# A nanobody against a polymerase beta nucleotidyltransferase domain

## The target surface

The binder covers a helical face of the target and the strand beside it, a surface where acidic side chains surround an exposed tryptophan and several aliphatic residues. The target is a polymerase beta nucleotidyltransferase domain-containing protein from Bacteroidota, and the binder is a nanobody (VHH).

Target sequence, possibly one domain of the protein: MIHRSLQKYLPQMISLFKKHKVKNAYVFGSAVTGNFNEKSDVDFLVNLNEGLDPVDAGEHLWDLADELEELLNRKIDLLTERSLKNPFFIKELSETKVVIYG

Starting binder: EVQLVESGGGLVQPGGSLRLSCAASGFTFSYSPMSWVRQAPGKGLEWIGRISARGKTKYNPSLKSLVTISRDNSKNTLYLQMNSLRAEDTATYYCAKEDFGGFTTHDGLRALDYWGQGTTVTVSS

A model of the two together, with the target as the first chain:
């Protein structure tokens, strides 16, 4: 369950995911572990639809990150599965991530 | 292999301007977001800003009024224009390539996979 302060934004976040060709999205980190406050970043893991041109994919990720930051008025981290290289981080994701779209 | 070569550094007077260049090779530059980072002597790395493949920019808020990032995809070149330079802007300036799959809105350092050797800017009277 993601933190209550974020739950009210779910419809708008889902709208942004659809706009930006997101196949599925997750929240992880403090927003799902319970140590979340007004200063906390929000961490997203997203995967885009298959077959996107690489430039279009990059532009979607850029715009999505900016729009999520504006929506939530917070710093955000936006990652894709393709960017994951750190095994400790991959383990953290597998233990804490919560599906929010897809 | 990815290569990033910065140039254009040197000595400049306070209040002066300087344009740095970064020549890129070994990857499809036109697909890749790019960043500028600097390191003042004895200090940690400071992210300056990033530019998307299509030219959208985002800057470190503390530097936004002093810098402009641009790119020329036909020349595989990234640029950093700096104005109204101050002694505290003395640093080694690096261009860096972001991995396509990772973004942060405020700390761009974590997503940077490849770095140049840097070019040194000294602001001194």
């Amino acid at each position: 369950m993601i933190h209550r302060s974020l739950q009210k934004y779910l419809p708008q976040m889902i709208s942004l995911f659809k706009k930006h060709k997101v196949k599925n999205a997750y929240v992880f980190g403090s927003a799902v572990t319970g140590n979340f406050n007004e200063k906390s970043d929000v961490d997203f893991l997203v995967n885009l639809n298959e077959g996107l041109d690489p430039v279009d994919a990059g532009e979607h990720l850029w715009d999505l990150a900016d729009e999520l930051e504006e929506l939530l008025n917070r710093k955000i981290d936006l990652l894709t599965e393709r960017s994951l290289k750190n095994p400790f981080f991959i383990k953290e994701l597998s233990e804490t991530k919560v599906v929010i779209y897809g | 292999e990815v290569q990033l070569v910065e140039s254009g550094g040197g000595l400049v007077q306070p209040g002066g301007s300087l344009r740095l260049s970064c020549a890129a090779s070994g990857f499809t530059f036109s697909y890749s977001p790019m960043s500028w980072v600097r390191q003042a002597p004895g200090k940690g790395l400071e992210w300056i800003g990033r530019i998307s493949a299509r030219g959208k920019t985002k800057y470190n808020p503390s530097l936004k009024s002093l810098v402009t990032i641009s790119r020329d995809n036909s020349k595989n070149t990234l640029y950093l224009q700096m104005n109204s330079l101050r002694a505290e802007d003395t640093a080694t300036y690096y261009c860096a390539k972001e991995d396509f799959g990772g973004f942060t809105t405020h700390d761009g350092l974590r997503a940077l996979d490849y770095w140049g050797q840097g070019t040194t800017v000294t602001v001194s009277s």

Numbering is sequential along each chain and follows no antibody scheme. The binder's CDR1 loop lies against target P54 and V55, CDR2 faces the helix carrying E59, W62 and D63, and CDR3 runs along the strand from I76 to L79.

All structures and binding changes here are computed, not measured. Each step mutates the current lead, the best design so far, and is compared with it.

## Step 1: K56F

The binder is changed by K56F in CDR2, where the lysine forms salt bridges with target E59 and D63 and rests on W62. What follows for predicted binding is impairment. The variant cannot be placed reliably, but losing a positive charge beside two carboxylates is a plausible cause.

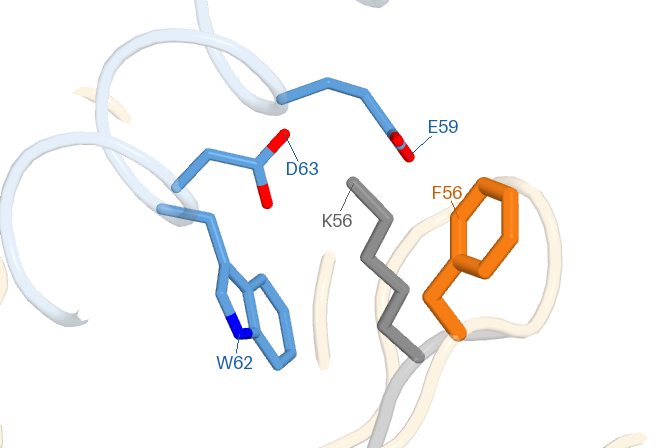
K56F beside target E59, W62 and D63, with the old side chain gray, the new one orange and target residues blue. These views use one predicted model apiece and draw its polar contacts as dashes; the text counts only contacts that most of the models share.

## Step 2: R54Y and H106N

In CDR2, R54 pairs with target D56 and lies against V55 and E59. In CDR3, H106 hydrogen-bonds to target E69 and touches K75. In the presence of both mutations, predicted binding appears diminished. No dependable bound structure emerges, and either mutation could be responsible.

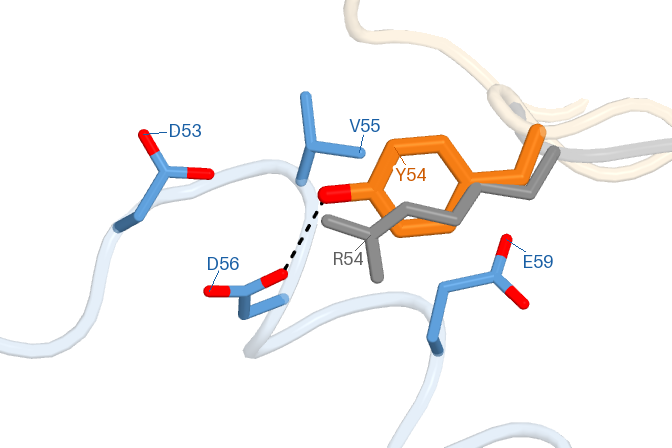
R54Y with target D53, V55, D56 and E59.

## Step 3: Y31I and R54F

Y31 in CDR1 covers target P54 and V55, while binder R54 supplies the salt bridge to D56. With Y31I and R54F, predicted affinity goes down. The new contacts are uncertain. Both aromatic replacements of R54 remove its charge, which may matter, though neither is tested alone.

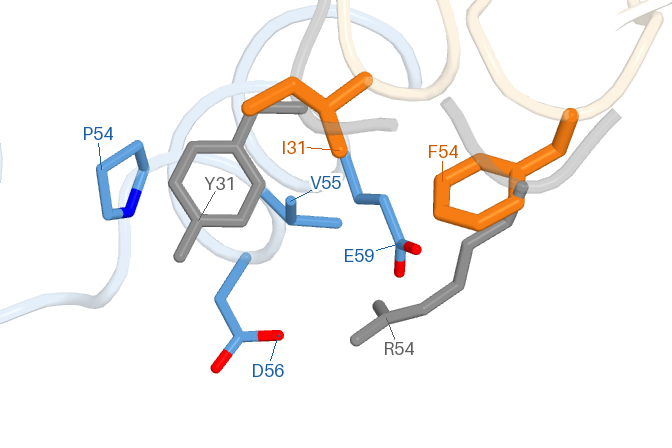
Y31I and R54F with target P54, V55, D56 and E59.

## Step 4: R54K and D99Y

The binder is changed by R54K, at the partner of target D56, and by D99Y in CDR3, at the salt-bridge partner of target K85. The prediction is no net effect.

K54 reproduces the arginine's contacts, consistent with a preference for positive charge here. Y99 trades a salt bridge for packing against target S83, K85 and N86. The starting design remains the current lead.

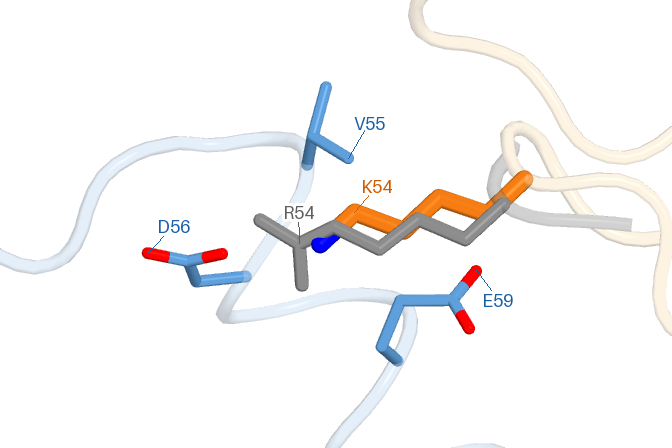
R54K with target V55, D56 and E59.

## Step 5: P33A and S52R

P33 in CDR1 makes no lasting contact, while S52 in CDR2 hydrogen-bonds to target E59 and touches W62. In the presence of P33A and S52R, predicted binding appears enhanced, and both are carried forward.

A33 now meets target W62. R52 lies along the same ring and forms salt bridges with target E59, D63 and D66, a setting suited to its long chain and broad charged tip. Binder K56 and K58 leave W62, K56 also releases E59, and binder R110 gains a salt bridge to target D41. The arginine is an attractive explanation, but this step does not separate the two mutations.

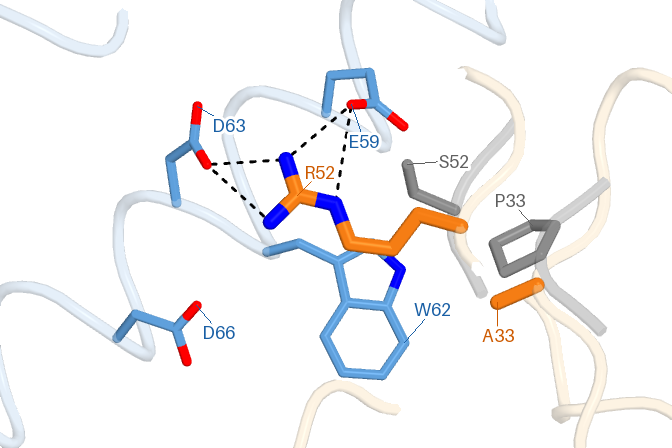
S52R and P33A with target E59, W62, D63 and D66.

## Step 6: F100L

F100 in CDR3 only grazes target R82. With F100L, predicted affinity stays flat. Leucine finds no steady partner, suggesting that the ring contributes little packing. The mutation is not kept.

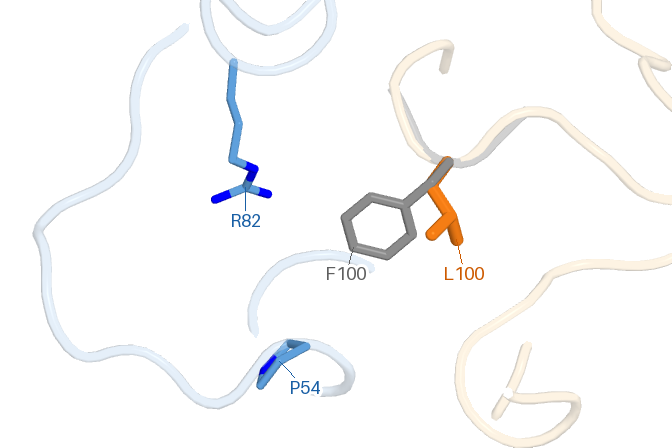
F100L with target P54 and R82.

## Step 7: T105S

The binder is changed by T105S in CDR3. The threonine nestles among target A65, E69 and I76, hydrogen-bonding to E69, K75 and the I76 backbone. No net effect on modelled binding follows.

Serine retains the hydroxyl and all these contacts except the K75 bond, so the methyl group seems dispensable. Elsewhere, binder K58 gains salt bridges to target D66 and E69, while two links to target D41 disappear. The current lead keeps threonine.

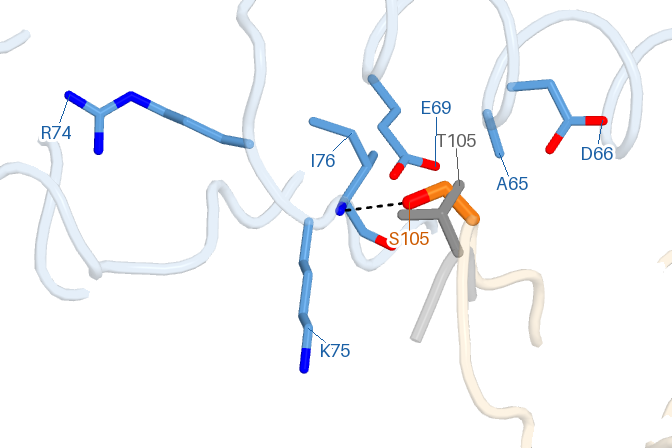
T105S with target A65, D66, E69, R74, K75 and I76.

## Step 8: S30K

S30 in CDR1 sits at the rim, just brushing target V55. In the presence of S30K, predicted binding appears unaffected. The lysine is equally peripheral and is not kept. Added positive charge probably needs a carboxylate within reach to help.

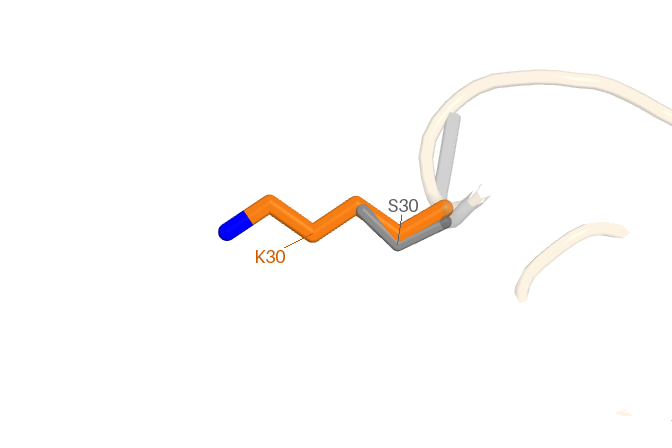
S30K, with no target residue near enough to be drawn.

## Step 9: K56V

In the current lead, K56 retains only its salt bridge to target D63. With K56V, computed affinity holds level, and the lead is unchanged.

Valine makes no lasting contact. Binder R52 now engages the same acids and may make the lysine redundant, which would explain the contrast with K56F. The difference in size between valine and phenylalanine could also contribute.

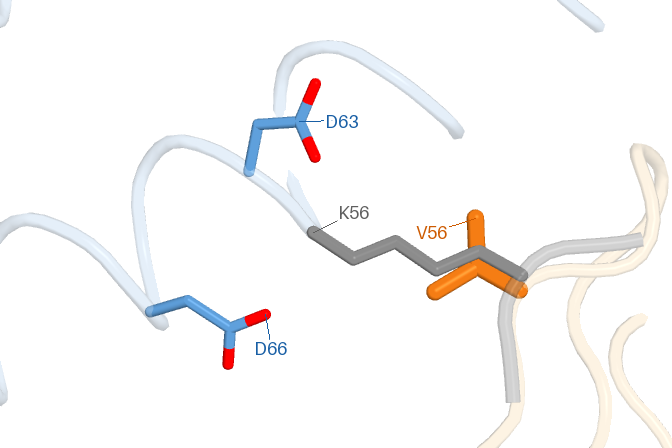
K56V with target D63 and D66.

## Step 10: T105W

The binder is changed by T105W, at the threonine held between target A65, E69 and I76. What follows for predicted binding is impairment.

Tryptophan touches only A65, and the position's hydrogen bonds vanish, as does the bond from binder T104 to the target I76 backbone. Since serine is tolerated, this site probably needs a small hydroxyl-bearing residue that lets the two backbones approach.

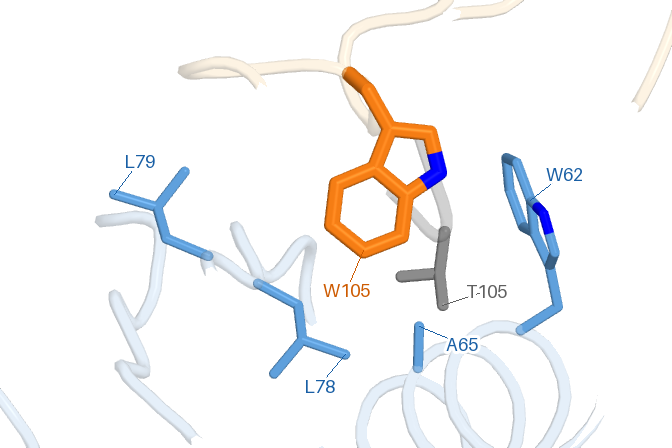
T105W, with the old binder laid onto the new pose, beside target W62, A65, L78 and L79.

## Step 11: R52T

Binder R52 lies on target W62 and bridges to E59, D63 and D66. In the presence of R52T, predicted binding appears greatly diminished.

The model finds no reliable arrangement for the complex. Threonine is short and neutral, so it presumably cannot serve the three acids. Because A33 is still present, this step isolates the importance of the arginine in the current lead.

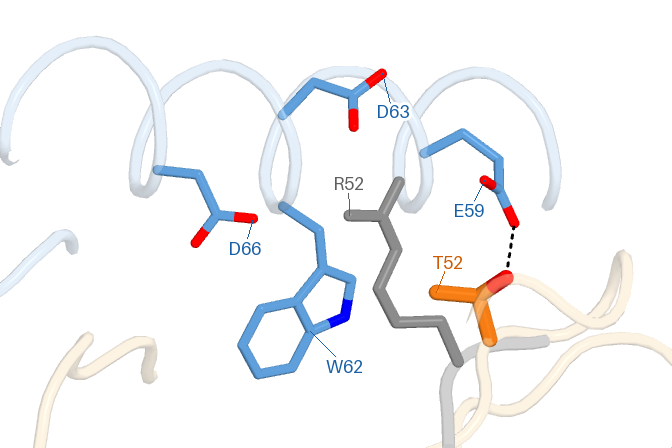
R52T with target E59, W62, D63 and D66.

## Step 12: R50W and T104R

R50 in CDR2 leans on target W62, and T104 in CDR3 hydrogen-bonds to target D77 and the I76 backbone. With R50W and T104R, predicted affinity drops sharply.

W50 still contacts W62, and R104 forms a salt bridge with D77. However, binder G101, T105 and H106 lose hydrogen bonds to target S83, K75 and D41, respectively. Extra bulk at either site may unsettle CDR3, costing more than the new ion pair returns.

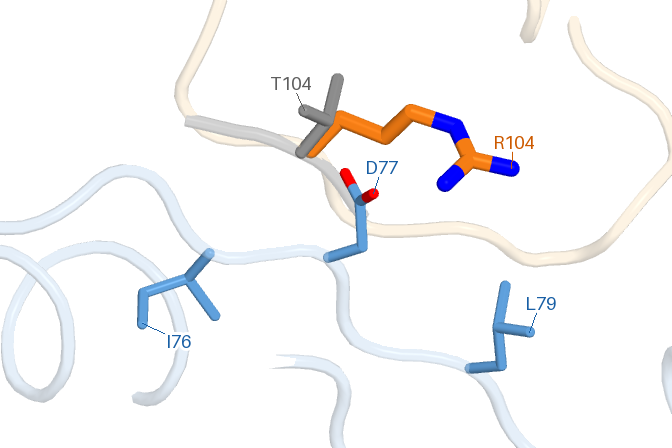
T104R with target I76, D77 and L79.

## Step 13: G102Y

The binder is changed by G102Y in CDR3, where glycine makes only glancing contact with target W62, L78 and L79. What follows for predicted binding is a large enhancement, and Y102 joins the current lead.

The tyrosine packs against target D77 and L79 and hydrogen-bonds to D77. It seems to fill unused space over the strand, with a ring suited to the leucine and a hydroxyl suited to the acid. This apparently outweighs a contact lost by each of binder R52, F103 and T104.

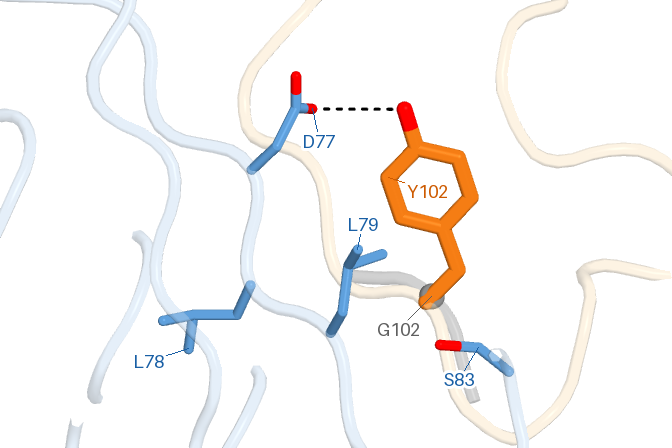
G102Y with target D77, L78, L79 and S83.

## Step 14: A53G

A53 in CDR2 lightly touches target V55 and E59. In the presence of A53G, modelled binding appears unaffected. Glycine grazes only E59, while binder F103 and T104 recover their lost strand contacts. The methyl group seems to matter little, and the current lead keeps alanine.

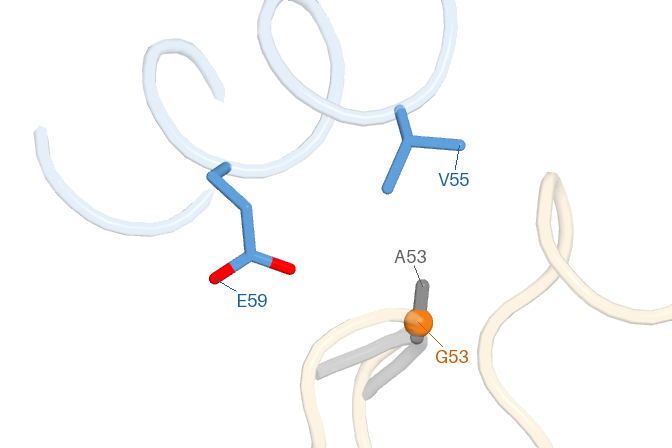
A53G with target V55 and E59.

## Step 15: F100D

Binder F100 still has only marginal contact with target R82. With F100D, predicted affinity goes up, and the mutation is carried forward.

Aspartate also merely brushes R82, so its direct contacts do not explain the gain. Longer-range attraction to that arginine is possible and would fit the lack of effect from neutral leucine. Binder F103 regains packing against target L78, but it does so with A53G too, without benefit.

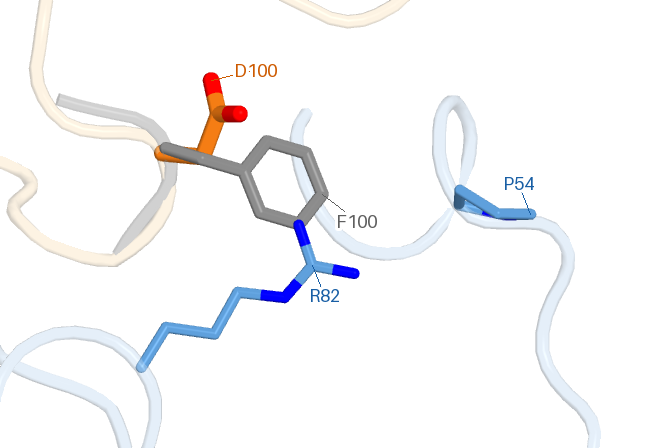
F100D with target P54 and R82.

## Step 16: A53R

The binder is changed by A53R, at the alanine that skims target V55 and E59. Impairment of predicted binding follows.

Arginine packs against target V55 and G58, and its backbone hydrogen-bonds to E59, but it forms no salt bridge. The added contacts do not explain the loss. Since glycine and alanine both suit the site, a large unpaired charge may be costly to accommodate.

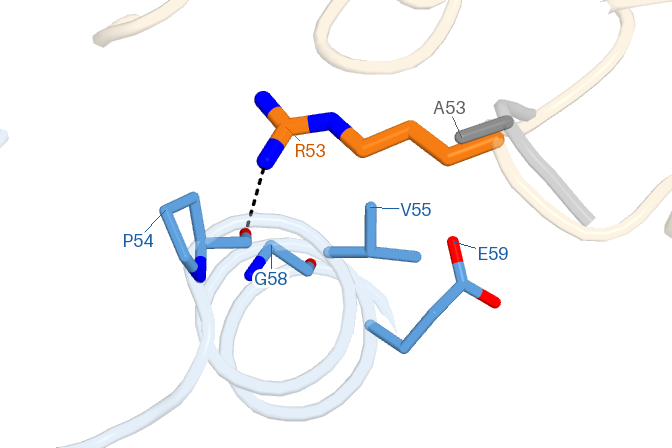
A53R with target P54, V55, G58 and E59.

## Step 17: R52K and Y102R

Binder R52 engages target E59, W62, D63 and D66. Binder Y102 hydrogen-bonds to target D77 and covers L79 and F89. With R52K and Y102R, predicted affinity falls steeply.

K52 keeps the other contacts but misses E59. R102 pairs with D77 and touches L79 but leaves F89, and binder T104 loses its bond to D77. Either mutation could dominate, and together they suggest that suitable charge cannot replace suitable shape.

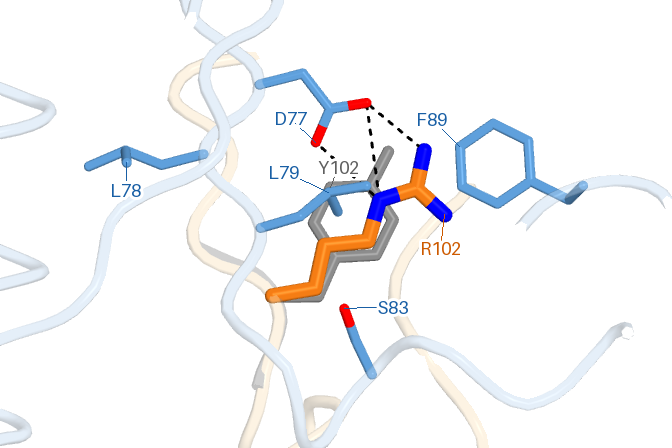
Y102R with target D77, L78, L79, S83 and F89.

## The final design

The best design is the lead from step 15, carrying P33A, S52R, F100D and G102Y. Its interface is modelled with confidence, and its predicted binding is far better than that of the start.

Final binder: EVQLVESGGGLVQPGGSLRLSCAASGFTFSYSAMSWVRQAPGKGLEWIGRIRARGKTKYNPSLKSLVTISRDNSKNTLYLQMNSLRAEDTATYYCAKEDDGYFTTHDGLRALDYWGQGTTVTVSS

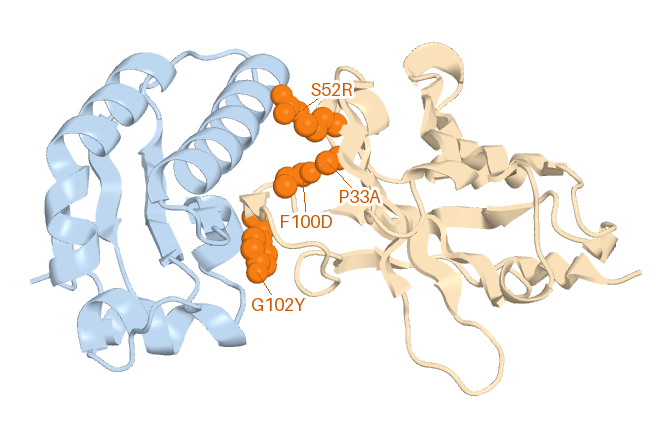
The final complex, with the target pale blue, the binder pale orange and side chains that differ from the start as orange spheres.

## What this target wants from a binder

On the helix, the predictions favor arginine at binder position 52, reaching target E59, D63 and D66. Binder A33, R50, R52 and F103 gather around target W62, while Y31 covers target P54 and V55. A positive residue at binder position 54 appears suited to target D56.

Along the strand, they favor tyrosine at binder position 102 and threonine or serine at 105, with the backbone hydrogen bonds of binder G101, F103 and T105 preserved. At binder position 100, near target R82, aspartate is preferred to phenylalanine or leucine.

They disfavor a short neutral residue at binder position 52 and bulky residues at 53 or 105. Aromatics at 54, tryptophan at 50, lysine at 52 and arginine at 102 or 104 are suspect, though tested only in pairs. Phenylalanine at 56 is unfavorable in the starting design. Although this surface is acidic, the predictions favor positive charge only where it reaches a carboxylate without disturbing the fit of CDR3.